Engineer: The target is a nucleotide-binding protein from Gammaproteobacteria, possibly a single domain of it: MPSFDIVSEVDLQEARNAVDNASREVESRFDFRGVEATFELNDANKTIKVLSESDFQVNQLLDILRAKLLRARY

The starting design is a 91-residue minibinder: EDLREAFKKAAKEAAEAAKSSGKGYAVLFLVRKGSAILAFVFTFKNDGKPQPYIWIIPDDDDDDDEDYEDYDEEEIEEFQALFEELLAAAQ

In silico complex, binder last:
């Protein structure tokens, strides 16, 4: 059986940059004013938690985050 | 694998929080495979039911835009097994 361990060290700098950029965009958007919307990067687990007031808004946050992740890779 | 167990715990916590609070949650688990990043994404409705996605984030290498590289059959089986394991844990 070949290695099933596809986990390697994720570049935390790229993930952190994407999360920071996504957070800045959310703070600047009018449609998120007064809305709880957060990204939380856990570098030990290589996970990003996203929280908002509804699943619709979470999907909006995910769209923003995906775009920032793509740009962080250049 | 400790990272997979940590993600399973995070997904269960997000599902429970979504049920108890009625707010929206998502958890992304990022893995590196070669030059690409795979994101296993779970969104949680207010009943805690996960909705899964997989994002492939290629390396922006200018060699000839072959960032989406074909995976061989063994690698595909590894991704599917991991995806199913994470999905089961998120429920």
């Amino acid at each position: 059986m070949p290695s099933f361990d596809i986990v390697s060290e994720v570049d935390l700098q790229e993930a952190r940059n994407a999360v920071d950029n996504a957070s800045r965009e959310v703070e600047s958007r009018f449609d998120f004013r007064g809305v709880e919307a957060t990204f939380e990067l856990n570098d030990a687990n290589k996970t990003i938690k996203v929280l908002s007031e509804s699943d619709f808004q979470v999907n909006q946050l995910l769209d923003i985050l995906r775009a920032k992740l793509l740009r962080a890779r250049y | 694998e400790d990272l997979r167990e940590a993600f399973k715990k995070a997904a269960k916590e997000a599902a429970e929080a979504a049920k108890s609070s009625g707010k929206g949650y998502a958890v992304l688990f990022l893995v590196r495979k070669g030059s690409a990043i795979l994101a296993f994404v779970f969104t949680f409705k207010n009943d805690g039911k996960p909705q899964p996605y997989i994002w492939i984030i290629p390396d922006d290498d200018d060699d000839d835009d072959e960032d989406y590289e074909d995976y061989d059959e063994e690698e595909i089986e590894e991704f599917q097994a991991l995806f199913e394991e994470l999905l089961a844990a998120a429920q």

Where do they meet?

Analyst: The binder's first strand pairs with a target strand, with backbone hydrogen bonds from binder G24, A26, L28 and L30 to target S52, V50, I48 and K46, respectively. Binder A26, L28, V41, W55 and I57 cover a neighbouring target helix bearing L62, L65, L69 and L70. All structures and changes in binding here are computed predictions, not measurements. Each variant is compared with the reference, the best design so far.

Engineer: What does A26F do in the binder's first strand?

Analyst: It is predicted to impair binding severely. Alanine rests its methyl group against target L62, right beside the paired backbones. With phenylalanine the binder has no reliable placement, suggesting that the ring has no room there.

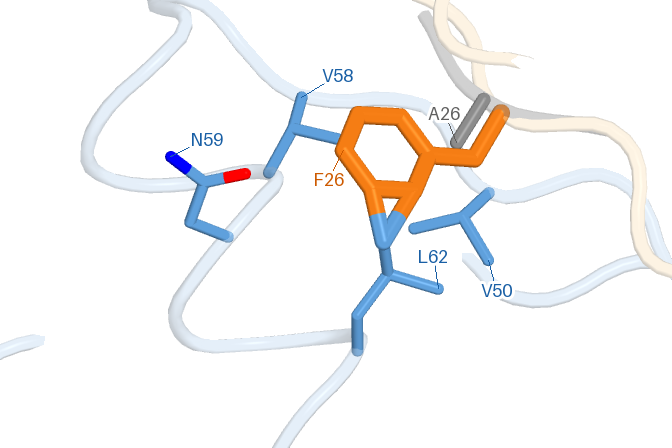
A26F, with the old side chain in gray, the new in orange, and target V50, V58, N59 and L62 in blue. Throughout, dashed lines are the polar contacts of just the one model drawn; some don't hold up in repeat predictions, and the text doesn't count them.

Engineer: And Y25G+A26S+D60H?

Analyst: Predicted binding is weaker. Serine keeps alanine's contacts, but glycine gives up tyrosine's packing against target L51, and histidine, in a loop, loses aspartate's contact with target Y74. Glycine may also loosen the strand, though the three effects cannot be separated.

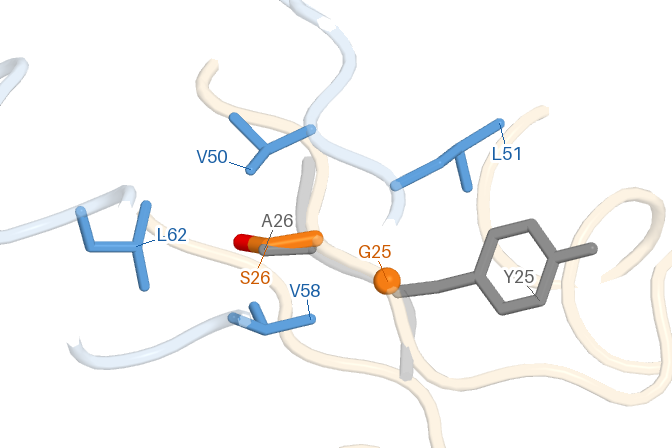
A26S and Y25G beside target V50, L51, V58 and L62.

Engineer: What about reversing a loop charge with D59K?

Analyst: Predicted binding is essentially unchanged. Either side chain only grazes target R73, which may be why its charge matters little. The starting design remains the reference.

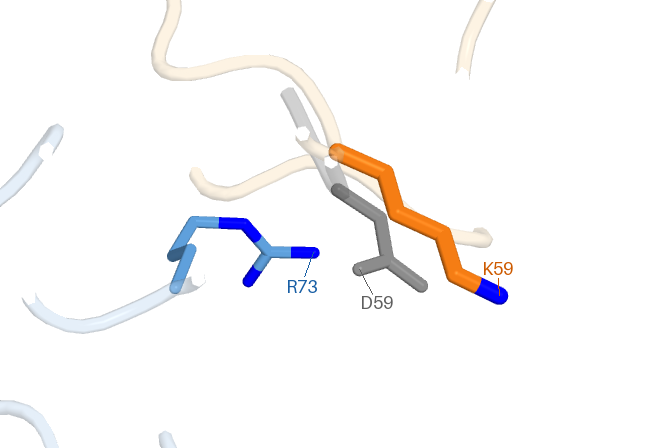
D59K near target R73.

Engineer: How does R4I+L28F+I57L fare?

Analyst: Predicted binding is far weaker, and no dependable complex emerges. Binder R4 hardly meets the target, while I57 lies against its helix. Binder L28 fits among target I48, L62 and L65, so crowding by phenylalanine is a plausible cause, though it is not isolated.

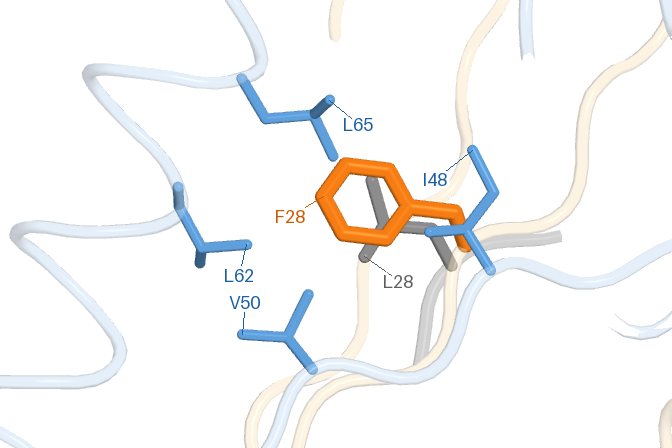
L28F among target I48, V50, L62 and L65.

Engineer: What happens with L28S alone?

Analyst: It is predicted to impair binding greatly. Serine keeps the backbone pairing with target I48 and adds a hydrogen bond to that residue's backbone, but leucine's packing against target I48, L62 and L65 disappears. Binder L30 also loses its backbone bond to target K46. An extra hydrogen bond apparently cannot replace the nonpolar bulk between strand and helix.

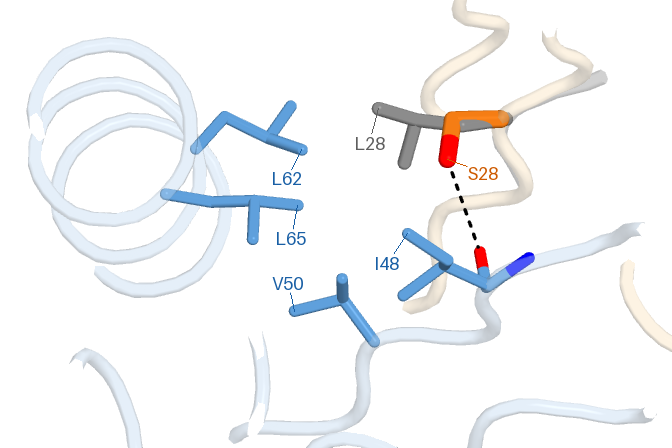
L28S with target I48, V50, L62 and L65.

Engineer: And I37Q, in the second strand?

Analyst: Predicted binding holds about level. Isoleucine lies against target R73, whereas glutamine only brushes target V10 and D11. Binder S35 and I57 also lose their hydrogen bonds to target R73, so those contacts seem dispensable.

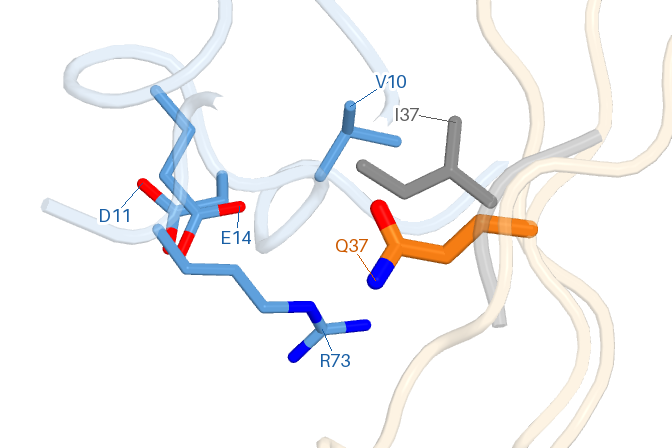
I37Q with target V10, D11, E14 and R73.

Engineer: What does I57L do by itself, in the third strand?

Analyst: It makes little difference to predicted binding. Leucine, similarly sized and nonpolar, still covers target L69 and L70 and keeps the backbone hydrogen bond to target R73. That points further toward L28F as the trouble in R4I+L28F+I57L.

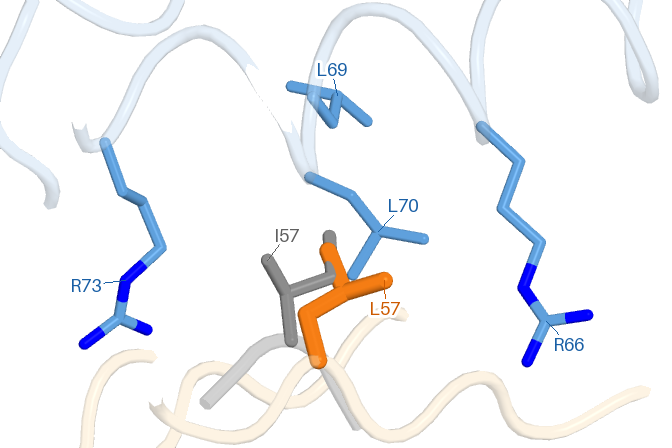
I57L beside target R66, L69, L70 and R73.

Engineer: How about A26D?

Analyst: Predicted binding is much weaker, with no trustworthy arrangement of the two chains. Aspartate would put a charge where alanine meets target L62, and shedding its water against that nonpolar surface is probably costly.

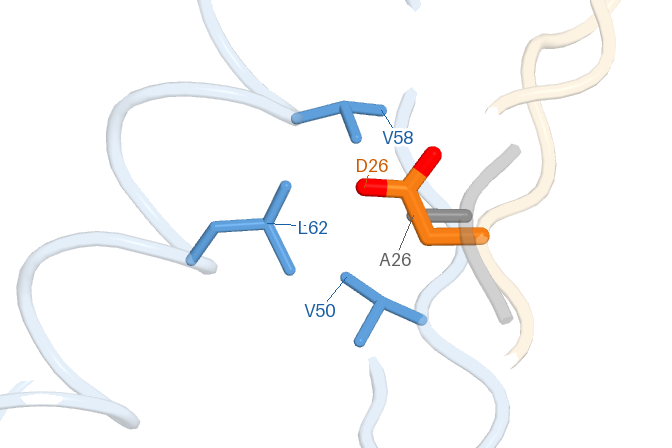
A26D near target V50, V58 and L62.

Engineer: What about F83Y, in the second helix?

Analyst: It is predicted to improve binding, and this variant becomes the reference. Neither ring touches the target consistently, so direct contacts do not explain it. Elsewhere, binder A26, F29 and R32 gain contacts with target V50, K46 and D11, respectively, while binder V41 and E78 lose some packing. The added hydroxyl may shift how the binder sits.

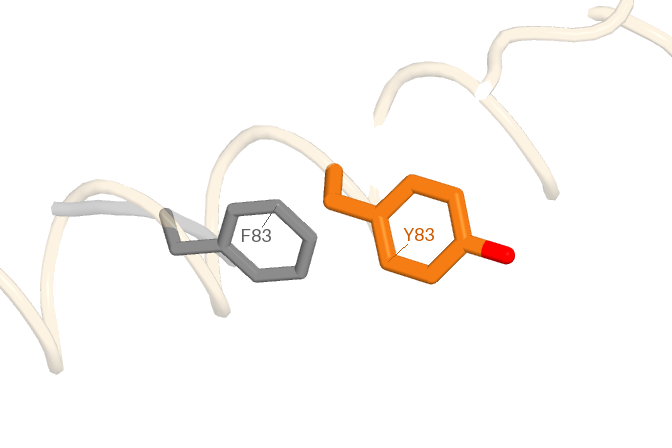
F83Y, with the old binder laid onto the new pose and no target residue close enough to draw.

Engineer: With that carried forward, what does Y25I+A26W+F29M do?

Analyst: Predicted binding is far weaker, and the binder's placement becomes uncertain. All three original first-strand residues touch the target: Y25 at target L51, A26 at target V50 and L62, and F29 at target K46. Given A26F, the still larger tryptophan is the likeliest cause.

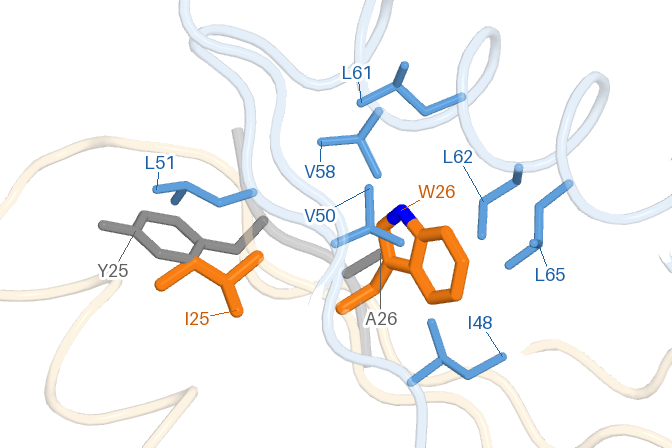
A26W and Y25I with target residues including V50, L51, V58 and L62.

Engineer: And A10K+S35H+K45L?

Analyst: Together they are predicted to impair binding sharply. Lysine in the first helix reaches target N45, and leucine in the second strand meets target D55. However, the loop histidine loses serine's backbone bond to target R73, binder E13 loses a salt bridge to target K49, and binder A26 no longer packs against target V50. No single substitution can be blamed.

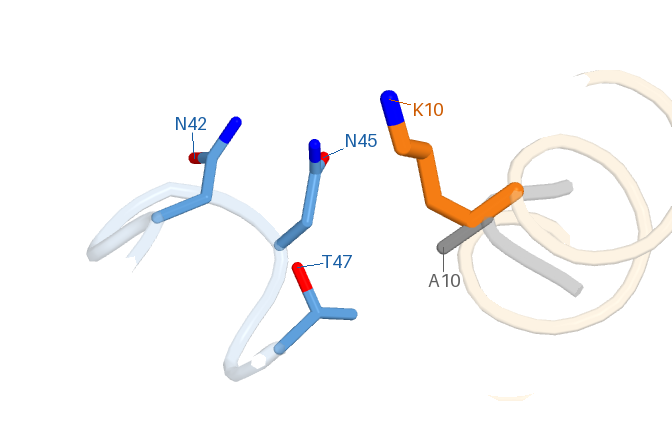
A10K near target N42, N45 and T47, with the old binder laid onto the new pose.

Engineer: What comes of A10Y+F29I+I37F?

Analyst: Much weaker predicted binding. Tyrosine hydrogen-bonds to target N45, isoleucine loses most of phenylalanine's contact with target K46, and binder residue 37 moves from target R73 to V7. Binder E13 again loses its salt bridge. Both variants enlarge binder A10, so bulk there may displace the helix, but neither isolates it.

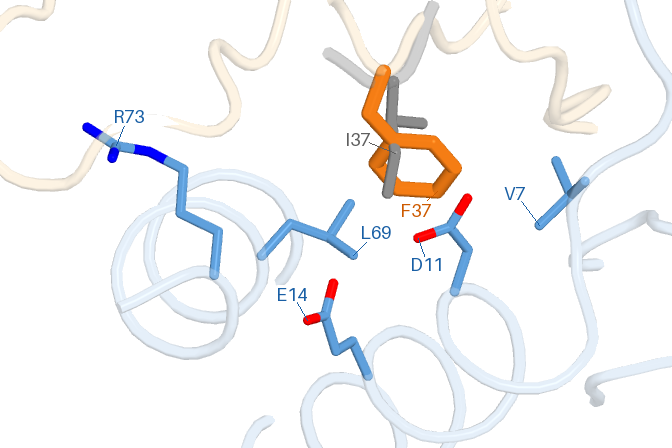
I37F with target V7, D11, E14, L69 and R73.

Engineer: How does E1S+G24A+F29Q fare?

Analyst: Predicted binding is stronger, and all three join F83Y in the reference. Alanine keeps glycine's backbone bond to target S52 and adds packing against target S54, D55 and V58, seemingly filling a small gap. Glutamine trades phenylalanine's contact with target K46 for one with target T47, plus a hydrogen bond to the backbone of target N45. Binder residue 1 makes no lasting contact either way. The strand substitutions are the likelier contributors, though their shares are unknown.

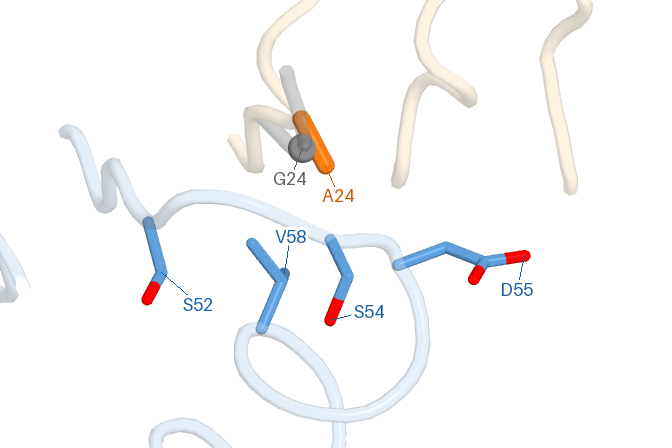
G24A beside target S52, S54, D55 and V58.

Engineer: What about L28I+F79Y+L82E?

Analyst: This variant is predicted to impair binding heavily. Isoleucine retains target I48 and L62 but loses L65, perhaps because it branches closer to the backbone than leucine. In the second helix, tyrosine gains contacts with target P2 and F4, while binder residue 82 has no persistent contact before or after. Glutamate there could disturb the binder's own packing, so the cause stays open.

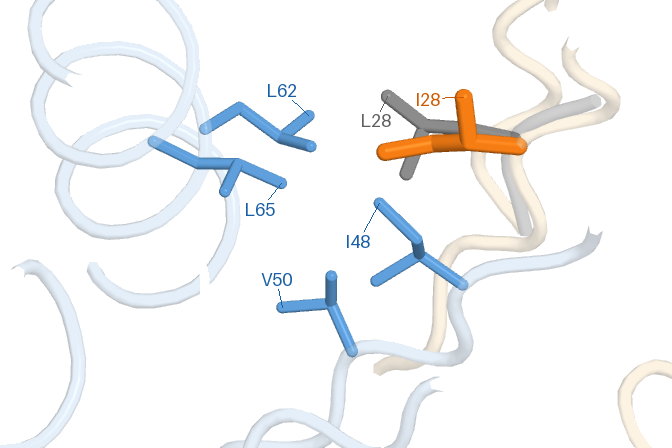
L28I among target I48, V50, L62 and L65.

Engineer: And V27I+T43L+D59K?

Analyst: Predicted binding stays about the same, so the reference stands. Where valine and threonine only skim the target, isoleucine rests against target K49 and the second-strand leucine against target D55, V58 and N59. Lysine sits near the like charge of target R73, and binder Q29 loses its hydrogen bond. These effects may cancel, or each may be small.

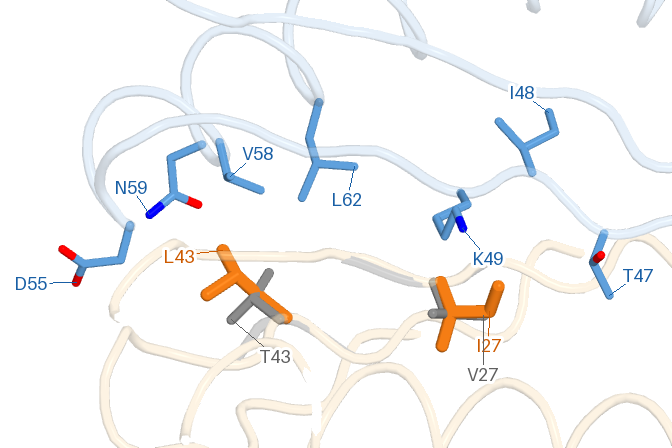
T43L and V27I with target residues including K49, D55, V58 and N59.

Engineer: What does L28M+Q29M+L30K do?

Analyst: It leaves predicted binding far weaker, without a convincing docked structure. The original stretch pairs with target K46 and I48 and supplies the leucine between strand and helix. Flexible methionine may fit that space less well, glutamine's polar group is gone, and lysine brings a charge near nonpolar residues. Any of these could contribute.

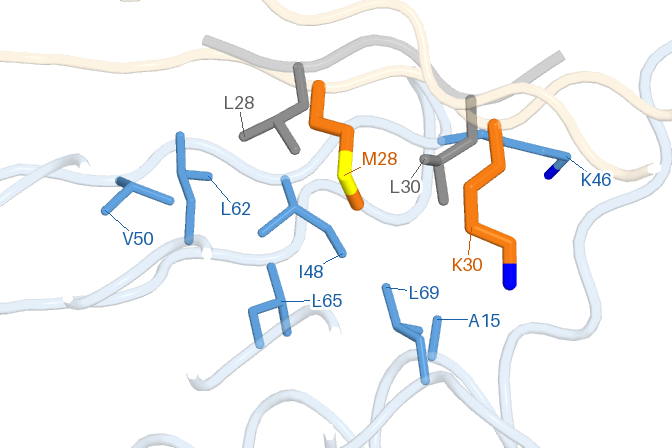
L28M and L30K with target residues including K46, I48, L62 and L65.

Engineer: How about N46P, in a binder loop?

Analyst: Predicted binding hardly moves. Neither residue makes a sustained target contact, and the loop appears to accept proline's restricted backbone.

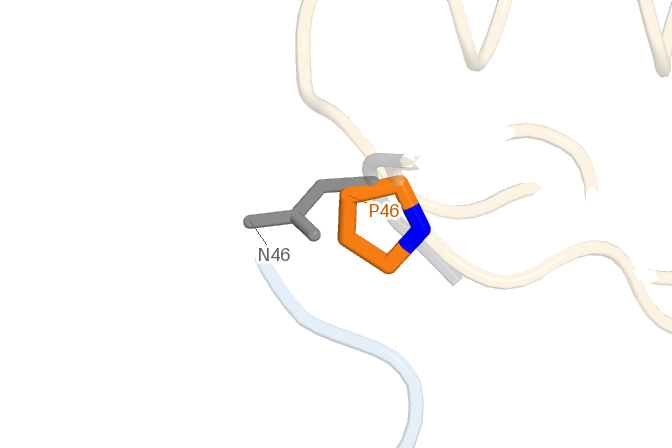
N46P, with no target residue close enough to draw.

Engineer: And V27I on its own?

Analyst: No clear change in binding is predicted. The extra carbon turns a glancing touch into packing against target K49, but contact with this long, flexible side chain apparently adds little.

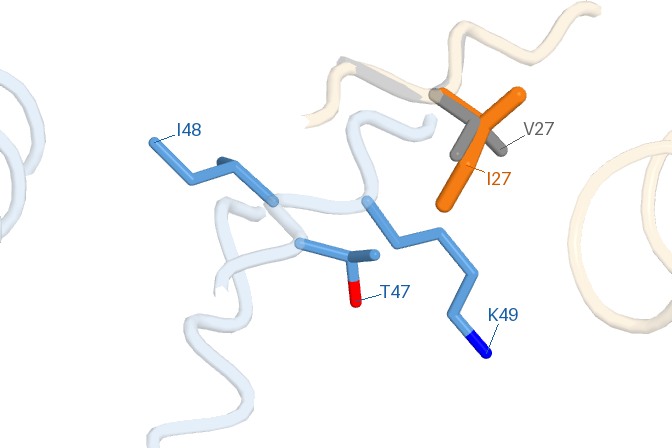
V27I beside target T47, I48 and K49.

Engineer: What happens with L28F+L30N+P58V?

Analyst: Predicted binding is much weaker. Phenylalanine stays paired with target I48 but meets target L69 instead of L62 and L65. Asparagine loses the backbone bond to target K46, and the loop valine loses proline's faint touch on target L70. New polar contacts with target E53 and R73 do not compensate. Disruption of the first strand is the probable explanation.

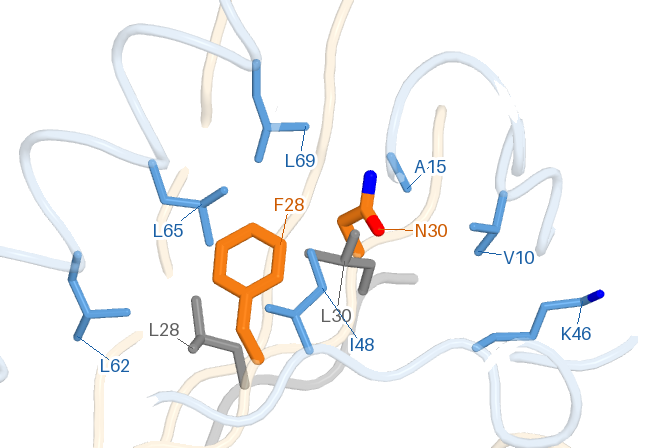
L28F and L30N with target residues including K46, I48, L62, L65 and L69.

Engineer: Which design is best overall?

Analyst: The one carrying E1S+G24A+F29Q+F83Y. Its predicted binding is far stronger than the starting design's, and its interface is modelled with confidence. Its sequence is: SDLREAFKKAAKEAAEAAKSSGKAYAVLQLVRKGSAILAFVFTFKNDGKPQPYIWIIPDDDDDDDEDYEDYDEEEIEEFQALYEELLAAAQ

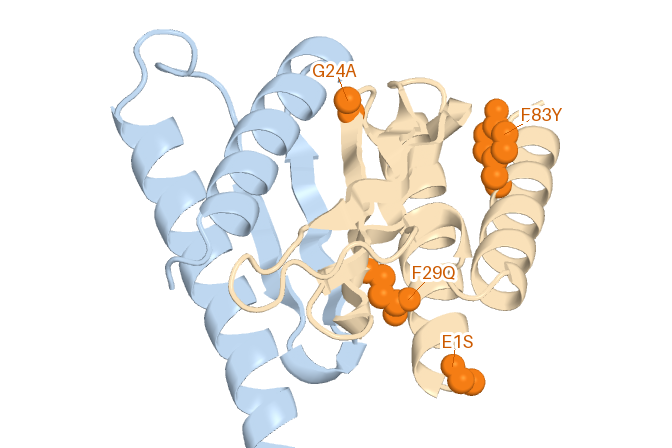
The whole final complex, with the target pale blue, the binder pale orange and side chains that differ from the start as orange spheres.

Engineer: What does this target want from a binder?

Analyst: The predictions favor a strand paired with target K46, I48, V50 and S52, with side chains sized to the space beside the helix. That means a small nonpolar alanine at binder position 26 and leucine at 28, spanning target I48, L62 and L65. Binder L30 continues the pairing, Y25 covers target L51, and W55 with isoleucine or leucine at 57 covers the helix. Alanine at binder 24 and glutamine at 29 are favored as part of a group, and tyrosine at 83 seems to help indirectly.

They disfavor a large ring or a negative charge at binder 26 and a small polar residue at 28. Other replacements at 28, polar residues at 30 and bulk at 10 are suspect, though seen only in combinations. Binder positions 27, 37, 46 and 59 tolerate the single substitutions tried without predicted gain. Preserving the strand pairing and its close nonpolar fit appears to matter more than adding contacts around the edge.